Q: The target is a pentapeptide repeat-containing protein from the Terrabacteria group: MEYVDREELLRRYAAGEQDFRGVELRIGGGFAPLDDLSGINLSGNSLDEEYFAGIILRNANLRQARFAQADFMGTDLTGADLREADLRYANFRSANLSQADLRGARIYSTSFTQANLAEADLRGVKLEISSLREANLTGANLEGADLSEAIFKNTIMPDGSIRNS

The starting design is a 67-residue minibinder: MEVSFRERYGSGRVLITDDNGREYAFVFDFNDVEENRKEFEDIKEIFGDRIDEESLRRIEDFVFVDR

The two are predicted to dock like this:
Amino acid sequence: MEYVDREELLRRYAAGEQDFRGVELRIGGGFAPLDDLSGINLSGNSLDEEYFAGIILRNANLRQARFAQADFMGTDLTGADLREADLRYANFRSANLSQADLRGARIYSTSFTQANLAEADLRGVKLEISSLREANLTGANLEGADLSEAIFKNTIMPDGSIRNS
Amino acid sequence: MEVSFRERYGSGRVLITDDNGREYAFVFDFNDVEENRKEFEDIKEIFGDRIDEESLRRIEDFVFVDR
């Protein structure tokens, strides 16, 4: 089994490698602010409890990845593909998820406090006891979403209105 | 009701488990004191009388201790 740490991941990515499916990642102490992994393919990877705060993951392929309890505080996930990812207990506080695709993601007790979800695809998702406090959902697609257990406070809804309950 | 805490790299997680076993996670950025106070007030509003004063004090101490 191949184990790749933060330094080796960054080195291989800088050398042009983007496909890390099946690679066992042991990131540990986290990335430096603004480390850029845009376009990286981590589809299906097991990354529970890993620390991604403050980095750039624009257009990353994170489909079916396991991110239970992972930390994405302040992470740039613009356009990321998170379809069918396990996001239970994940921290997206202040993350940029604009235009991200979240269809089929498992969302339970997940924080999107102050997150940018503008134009995100949330069709059919169930937001079980998850925070949308001060989240921006402008233009997001909520068709079929179950928001009955979400927490709203100063949340910008898809039409631009503010929801508080 | 049970309350537990986890701290990582300038952020904190408060996990509140209600009497029915439902788990609520609240995340705090320790560098954002004003937003953390709003989140703490939201916890008080969400749980009302279901969370006791000692648990609220523990949460407040965790969130607002100098770091």
């Amino acid at each position: 089994m191949e184990y790749v740490d933060r330094e080796e991941l960054l080195r291989r990515y800088a050398a042009g490698e983007q496909d890390f499916r099946g690679v066992e990642l042991r990131i540990g102490g986290g990335f430096a602010p603004l480390d850029d992994l845009s376009g990286i393919n981590l589809s299906g990877n097991s990354l529970d409890e890993e620390y991604f705060a403050g980095i750039i993951l624009r257009n990353a392929n994170l489909r079916q990845a396991r991110f239970a309890q992972a930390d994405f505080m302040g992470t740039d996930l613009t356009g990321a593909d998170l379809r069918e990812a396990d996001l239970r207990y994940a921290n997206f506080r202040s993350a940029n998820l604009s235009q991200a695709d979240l269809r089929g993601a498992r969302i339970y007790s997940t924080s999107f406090t102050q997150a940018n979800l503008a134009e995100a695809d949330l069709r059919g998702v169930k937001l079980e006891i998850s925070s949308l406090r001060e989240a921006n959902l402008t233009g997001a697609n909520l068709e079929g979403a179950d928001l009955s257990e979400a927490i709203f406070k100063n949340t910008i809804m898809p039409d631009g209105s503010i929801r508080n309950s | 009701m049970e309350v537990s805490f986890r701290e990582r790299y300038g952020s904190g997680r408060v996990l509140i488990t209600d009497d029915n076993g439902r788990e609520y996670a609240f995340v705090f950025d320790f560098n954002d004191v004003e937003e953390n106070r709003k989140e703490f007030e939201d916890i008080k509003e969400i749980f009302g009388d279901r969370i006791d004063e000692e648990s609220l004090r523990r949460i407040e101490d965790f969130v607002f201790v100098d770091r």

Where do they meet?

A: The binder lays three strands and a helix across the target's loops. Strands 1 and 2 reach target residues E49, Y51, Q69, D71 and M73. Strand 3 runs past the target's Y89, Y108 and S109 toward I129 and E149, and the helix faces its R93, R133, I151 and K153. Every structure and binding outcome here is a computed prediction, not a measurement.

Q: What happens with R to Y at binder position 13 and R to M at position 22?

A: This design is expected to be a much weaker binder. Originally, R13 on strand 2 hydrogen-bonds to the backbone of target Y89, and R22 on strand 3 forms a salt bridge with target E149. With both replaced, no reliable complex emerges, and their effects cannot be separated.

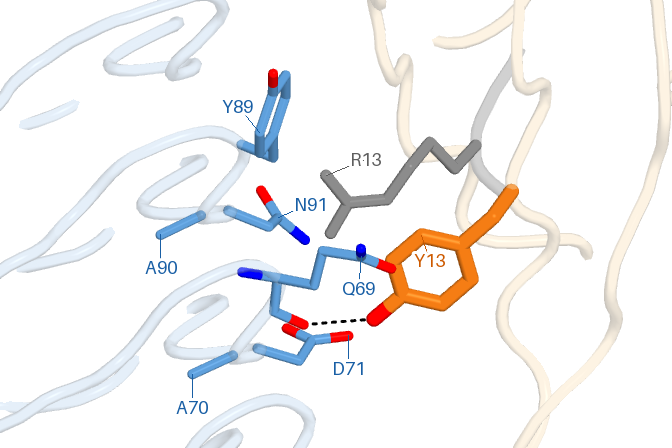
R to Y at position 13 near target Q69, D71 and Y89, with the old side chain gray, the new one orange and target residues blue. These views use one predicted model apiece and draw its polar contacts as dashes; the description keeps to bonds found in a majority of the models.

Q: And S to R at position 11?

A: A stronger binder is expected, and this becomes the working design. On strand 2, serine hydrogen-bonds to target D71 and rests against M73. Arginine keeps the M73 contact, forms a salt bridge with D71 and hydrogen-bonds to Y51. Its reach and charge plausibly outweigh the backbone hydrogen bonds lost to target E49 and S109.

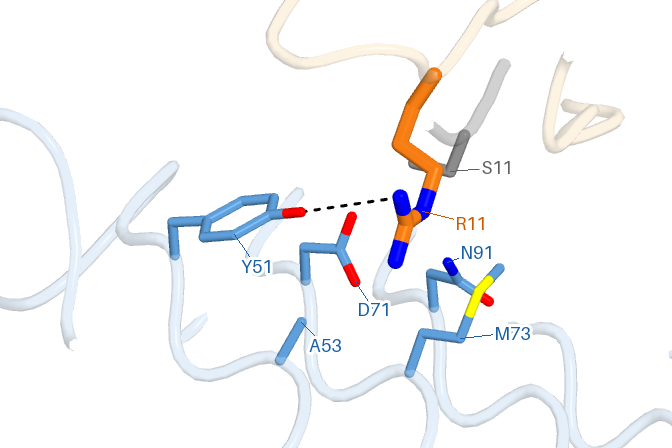
S to R at position 11, with target Y51, D71 and M73.

Q: What about E to R at position 39?

A: The design is expected to bind far more weakly. E39, on the helix, pairs with target R133. Reversing its charge would bring positive groups together, which may be why the binder finds no dependable placement.

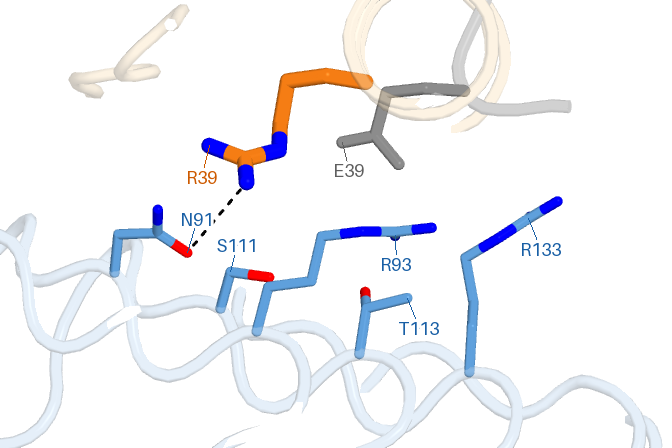
E to R at position 39, with target R93 and R133.

Q: How do R to N at position 6 and F to W at position 28 fare?

A: They are expected to make a weaker binder. R6 on strand 1 has a salt bridge with target E49 and a hydrogen bond to Q69, and the shorter, neutral asparagine keeps neither. Position 28 on strand 3 only grazes target R93 with either ring, though neighboring V27 loses its backbone bond to that residue. Position 6 is the likelier cause, but is not isolated.

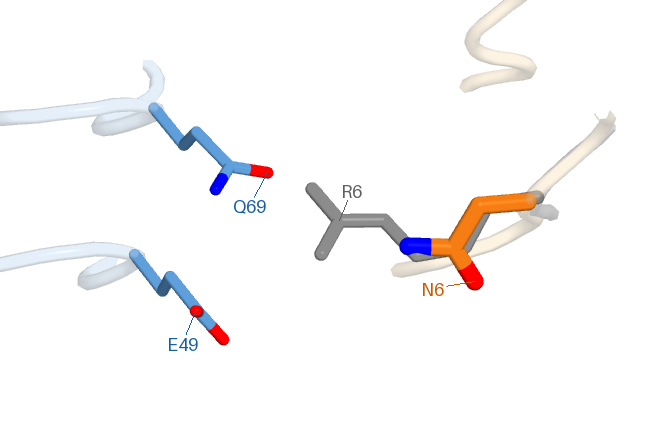
R to N at position 6, with target E49 and Q69.

Q: Suppose R goes to F at position 8 and E to R at position 45?

A: Binding is expected to weaken. F8 on strand 1 gains contact with target Y51 and D71. On the helix, however, R45 gives up glutamate's salt bridge with target K153 and merely brushes that area. Binder D42 also loses K153, and binder R13 loses its bonds to the target backbone. Either substitution could contribute.

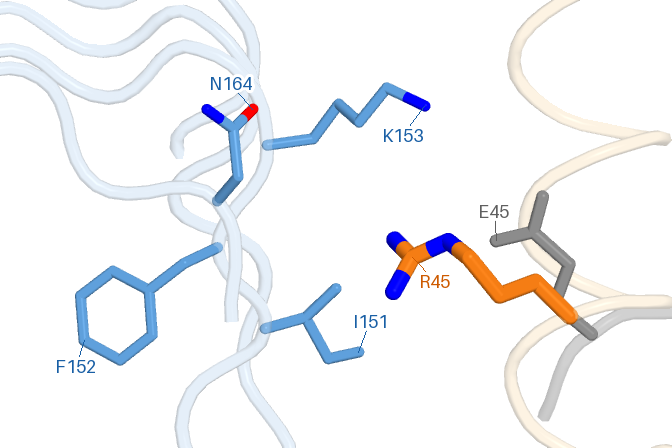
E to R at position 45, with target I151, F152, K153 and N164.

Q: What does E to T at position 39 do?

A: It is expected to give a weaker binder. Threonine hydrogen-bonds to target R133 but cannot form a salt bridge, and binder V27 loses its backbone bond to target R93. Alongside the arginine result, this suggests a preference for negative charge here, with a neutral polar group less damaging than a positive one.

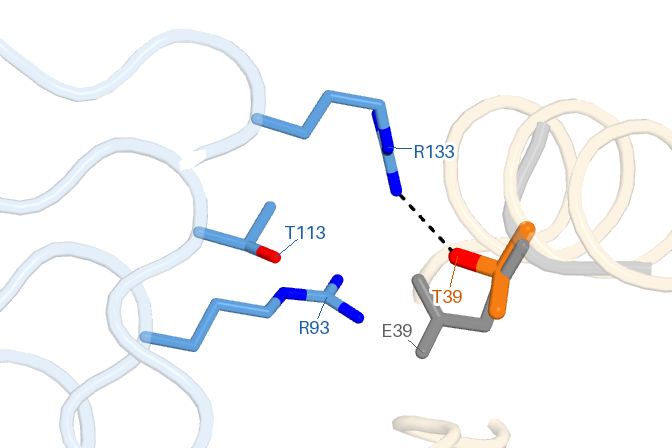
E to T at position 39, with target R93, T113 and R133.

Q: What if R returns to S at position 11, with E to S at position 35?

A: Expected binding is about the same, so the working design stays. S11 goes back to a simple hydrogen bond with target D71. On the helix, E35 engages target R93, Q114 and R133 but sits near the like-charged E134. Serine just hydrogen-bonds to R93, and binder E39 and D42 each lose a salt bridge. Relief of repulsion may offset these losses, but the contacts leave that unsettled.

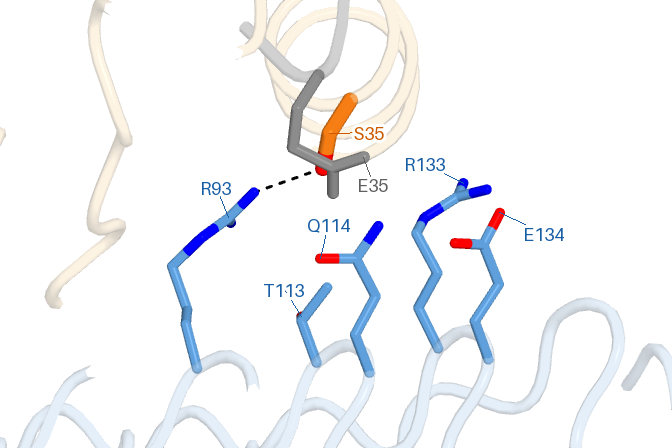
E to S at position 35, with target R93, Q114, R133 and E134.

Q: And E to N at position 35 with E to A at position 39?

A: A much weaker binder is expected, with no trustworthy arrangement on the target. Both glutamates pair with target R133, so removing them together probably leaves that basic patch with too little opposing charge.

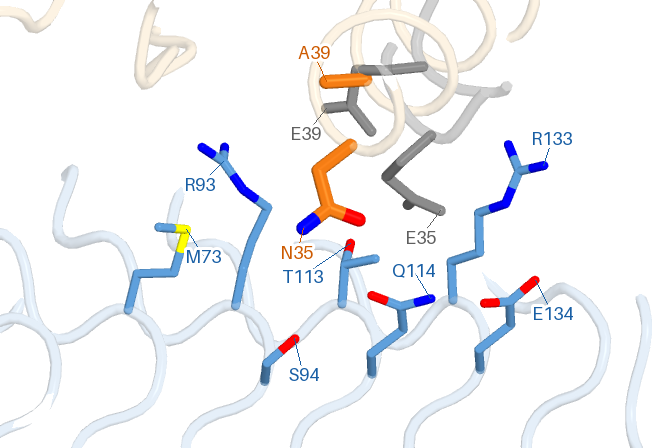
E to N at position 35 and E to A at position 39, with target R93, Q114 and R133.

Q: How about L to F at position 15?

A: This is expected to be a stronger binder and becomes the working design. Leucine on strand 2 makes no lasting contact, whereas phenylalanine reaches target Y89, and binder E23 regains its backbone bond to target S109. The larger ring may help by covering the tyrosine and steadying the adjacent strand.

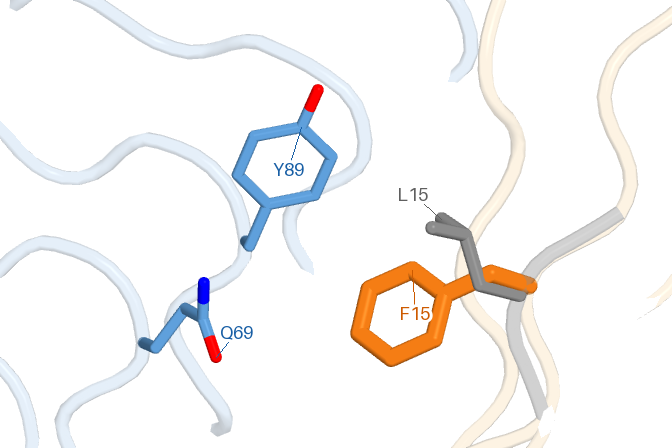
L to F at position 15, with target Q69 and Y89.

Q: What follows from R to A at position 13?

A: Expected binding falls sharply. Arginine lies against target Q69 and hydrogen-bonds to the backbones of Q69 and Y89, all beyond alanine's reach. Binder F15 also shifts from Y89 to Q69, and binder E23 loses its bond to target S109. The arginine appears to help position its neighbors.

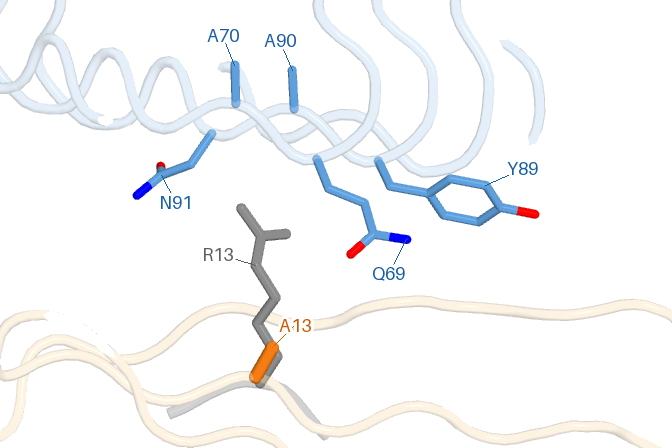
R to A at position 13, with target Q69, Y89 and N91.

Q: What about R to A at position 22 and A to L at position 25?

A: The pair is expected to produce a much weaker binder. A22 loses the salt bridge to target E149 and only skims I129, which arginine lies against. L25, also on strand 3, keeps its contacts with target Y89 and S109 and adds Q69, but binder R13 loses its bond to Y89. Lost charge, crowding by leucine, or both could be responsible.

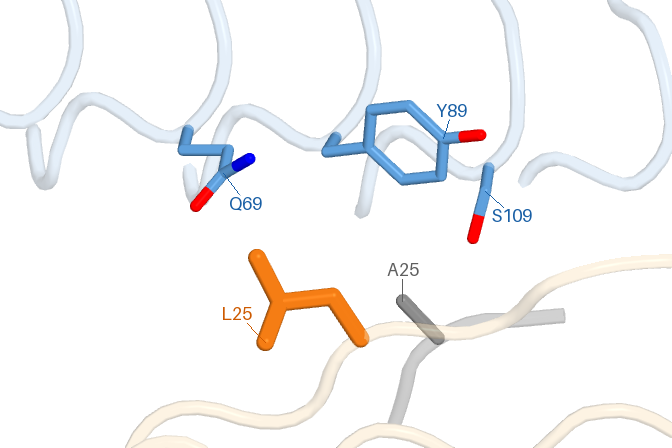
A to L at position 25, with target Q69, Y89 and S109.

Q: And R to K at position 13?

A: The design is expected to bind more weakly. Lysine keeps the charge and the bond to target Q69's backbone, but misses Y89, and binder E23 again loses target S109. Arginine's broad, branched tip seems better at spanning these backbone sites.

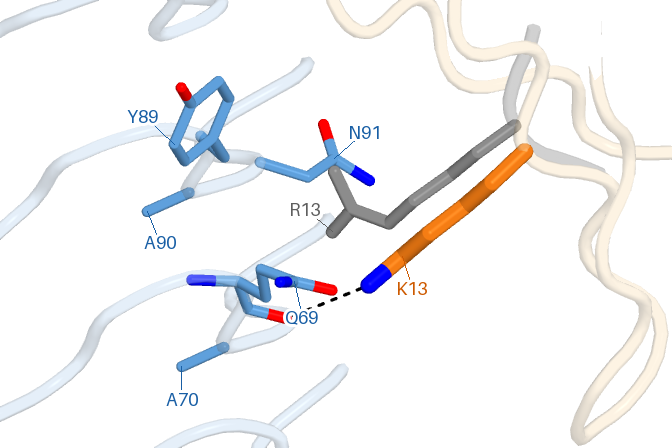
R to K at position 13, with target Q69, Y89 and N91.

Q: What comes of R to K at position 22, E to P at position 23 and D to L at position 42?

A: Together they are expected to give a far weaker binder. K22 preserves the contacts with target I129 and E149. P23 touches target Y108 but loses glutamate's hydrogen bond to Y89 and the backbone bonds to Y108 and S109. On the helix, L42 trades salt bridges with target R133 and K153 for contact with I151. Proline, which lacks a backbone NH and distorts strands, is the leading suspect, though it is not isolated.

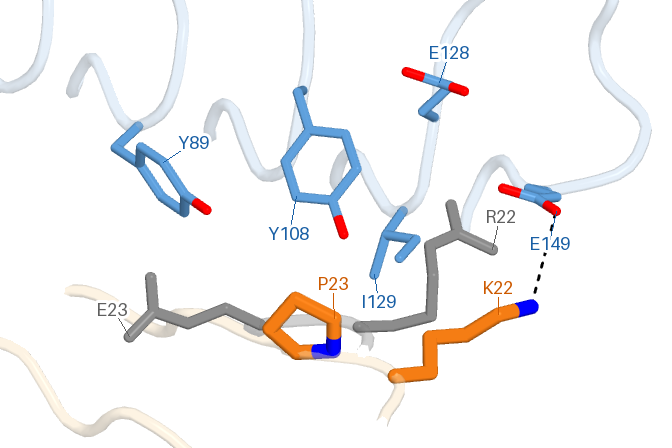
E to P at position 23 and R to K at position 22, with target Y89, Y108, I129 and E149.

Q: How do R to M at position 22 and V to T at position 27 compare?

A: Much weaker binding is expected. Methionine leaves target I129 and E149 for Y108. T27 on strand 3 still touches target N91 but loses the backbone bond to R93. Every design that removes the charge at position 22 fares badly, though each also carries another substitution.

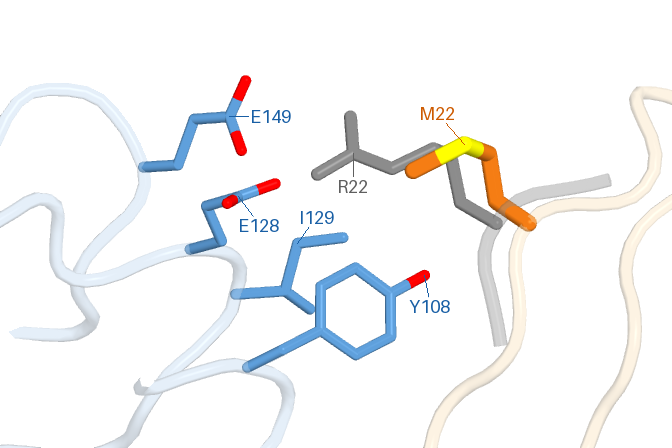
R to M at position 22, with target Y108, I129 and E149.

Q: What about R to K at position 6 and V to N at position 27?

A: This design is expected to be a stronger binder, and both substitutions enter the working design. K6 retains the links to target E49 and Q69, and N27 retains those to N91 and R93, while binder F15 slips off target Y89. Asparagine may suit the polar surroundings better than valine, but the contacts do not explain the gain.

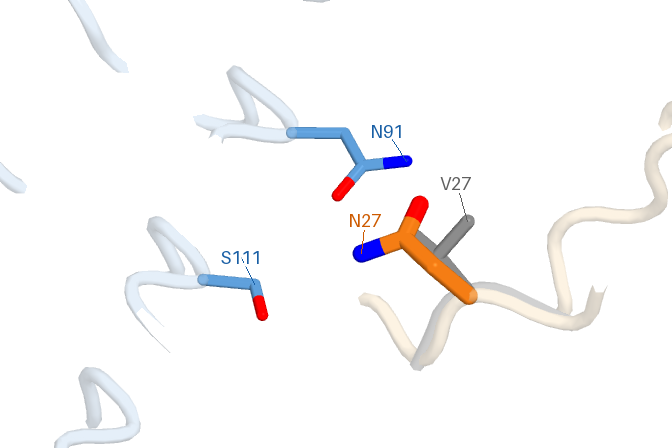
V to N at position 27, with target N91 and S111.

Q: And E to Q at position 35?

A: A weaker binder is expected. Glutamine stays against target R93 but loses Q114 and R133. Binder E39 also loses its salt bridge to R133, although binder D32 gains one with R93. Since the design carrying serine here holds level, lost charge alone is an incomplete explanation.

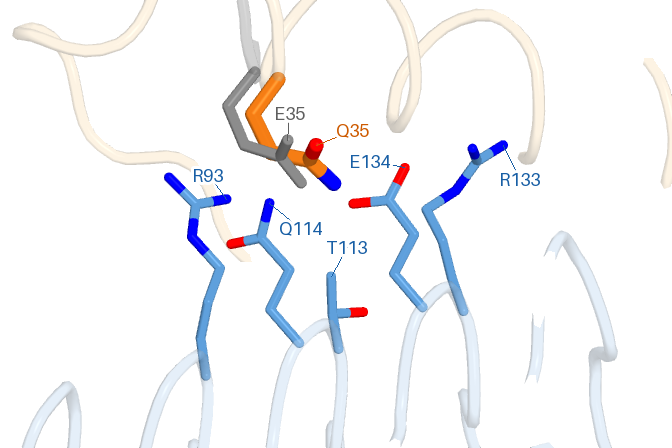
E to Q at position 35, with target R93, Q114, R133 and E134.

Q: What does F to L at position 5 change?

A: Expected binding is essentially unchanged, and the working design keeps phenylalanine. Neither residue at this strand 1 position has a persistent contact with the target.

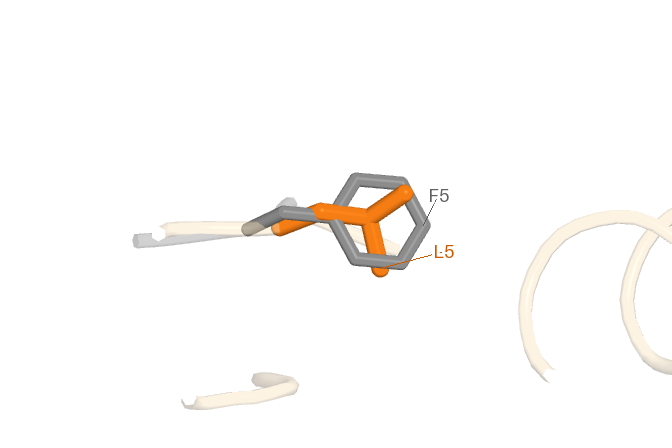
F to L at position 5, with no target residue close enough to be drawn.

Q: What about R to K at positions 8 and 13, with D to F at position 42?

A: The combination is expected to be a stronger binder and becomes the working design. K8 exchanges a bond to target E49's backbone for contact with Y51. K13 bonds to target Y89's backbone but releases Q69. F42 gives up aspartate's salt bridges and lies across target R133, I151 and K153, whose carbon chains can accommodate a ring. Binder F15 regains target Y89, and binder Y24 reaches I151. Because K13 alone is unfavorable in an earlier design, added nonpolar contact is a plausible source of the gain, but no substitution can claim it alone.

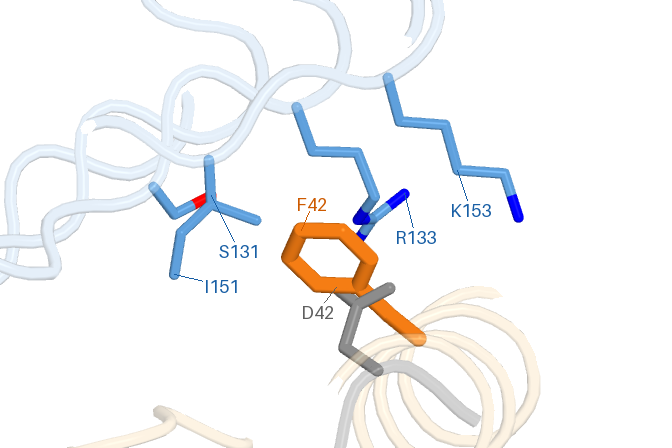
D to F at position 42, with target S131, R133, I151 and K153.

Q: Which design is best overall?

A: That last one, which is expected to be a much stronger binder than the start and has a confidently modeled interface. It carries K6, K8, R11, K13, F15, N27 and F42: MEVSFKEKYGRGKVFITDDNGREYAFNFDFNDVEENRKEFEFIKEIFGDRIDEESLRRIEDFVFVDR

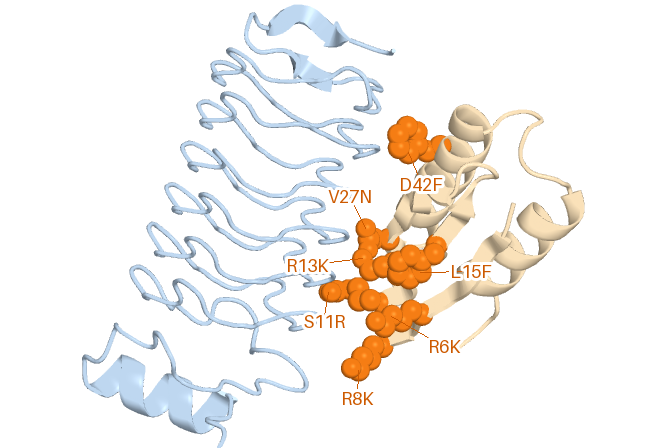
The final complex, with the target pale blue, the binder pale orange and side chains that differ from the start as orange spheres.

Q: So what does this target want from a binder?

A: The predictions favor positive side chains at binder positions 6, 11 and 22, facing target E49, D71 and E149, and glutamates at 35, 39 and 45, facing target R133 and K153. Among these, positions 11 and 39 have the clearest support from single substitutions. Position 13 needs a long hydrogen-bond donor that reaches the target backbone, with arginine preferred when compared directly and lysine workable in the final combination.

They also favor an aromatic ring at binder position 15, near target Y89, and accommodate another at 42, over target I151. Strand 3 should keep its backbone bonds from positions 23 and 25 to target Y108 and S109.

The changes to avoid are alanine at 13, a positive charge at 39 and the loss of both acids at 35 and 39. On evidence from combined substitutions, the predictions also disfavor a neutral residue at 6 or 22, proline at 23, added bulk at 25 and arginine at 45.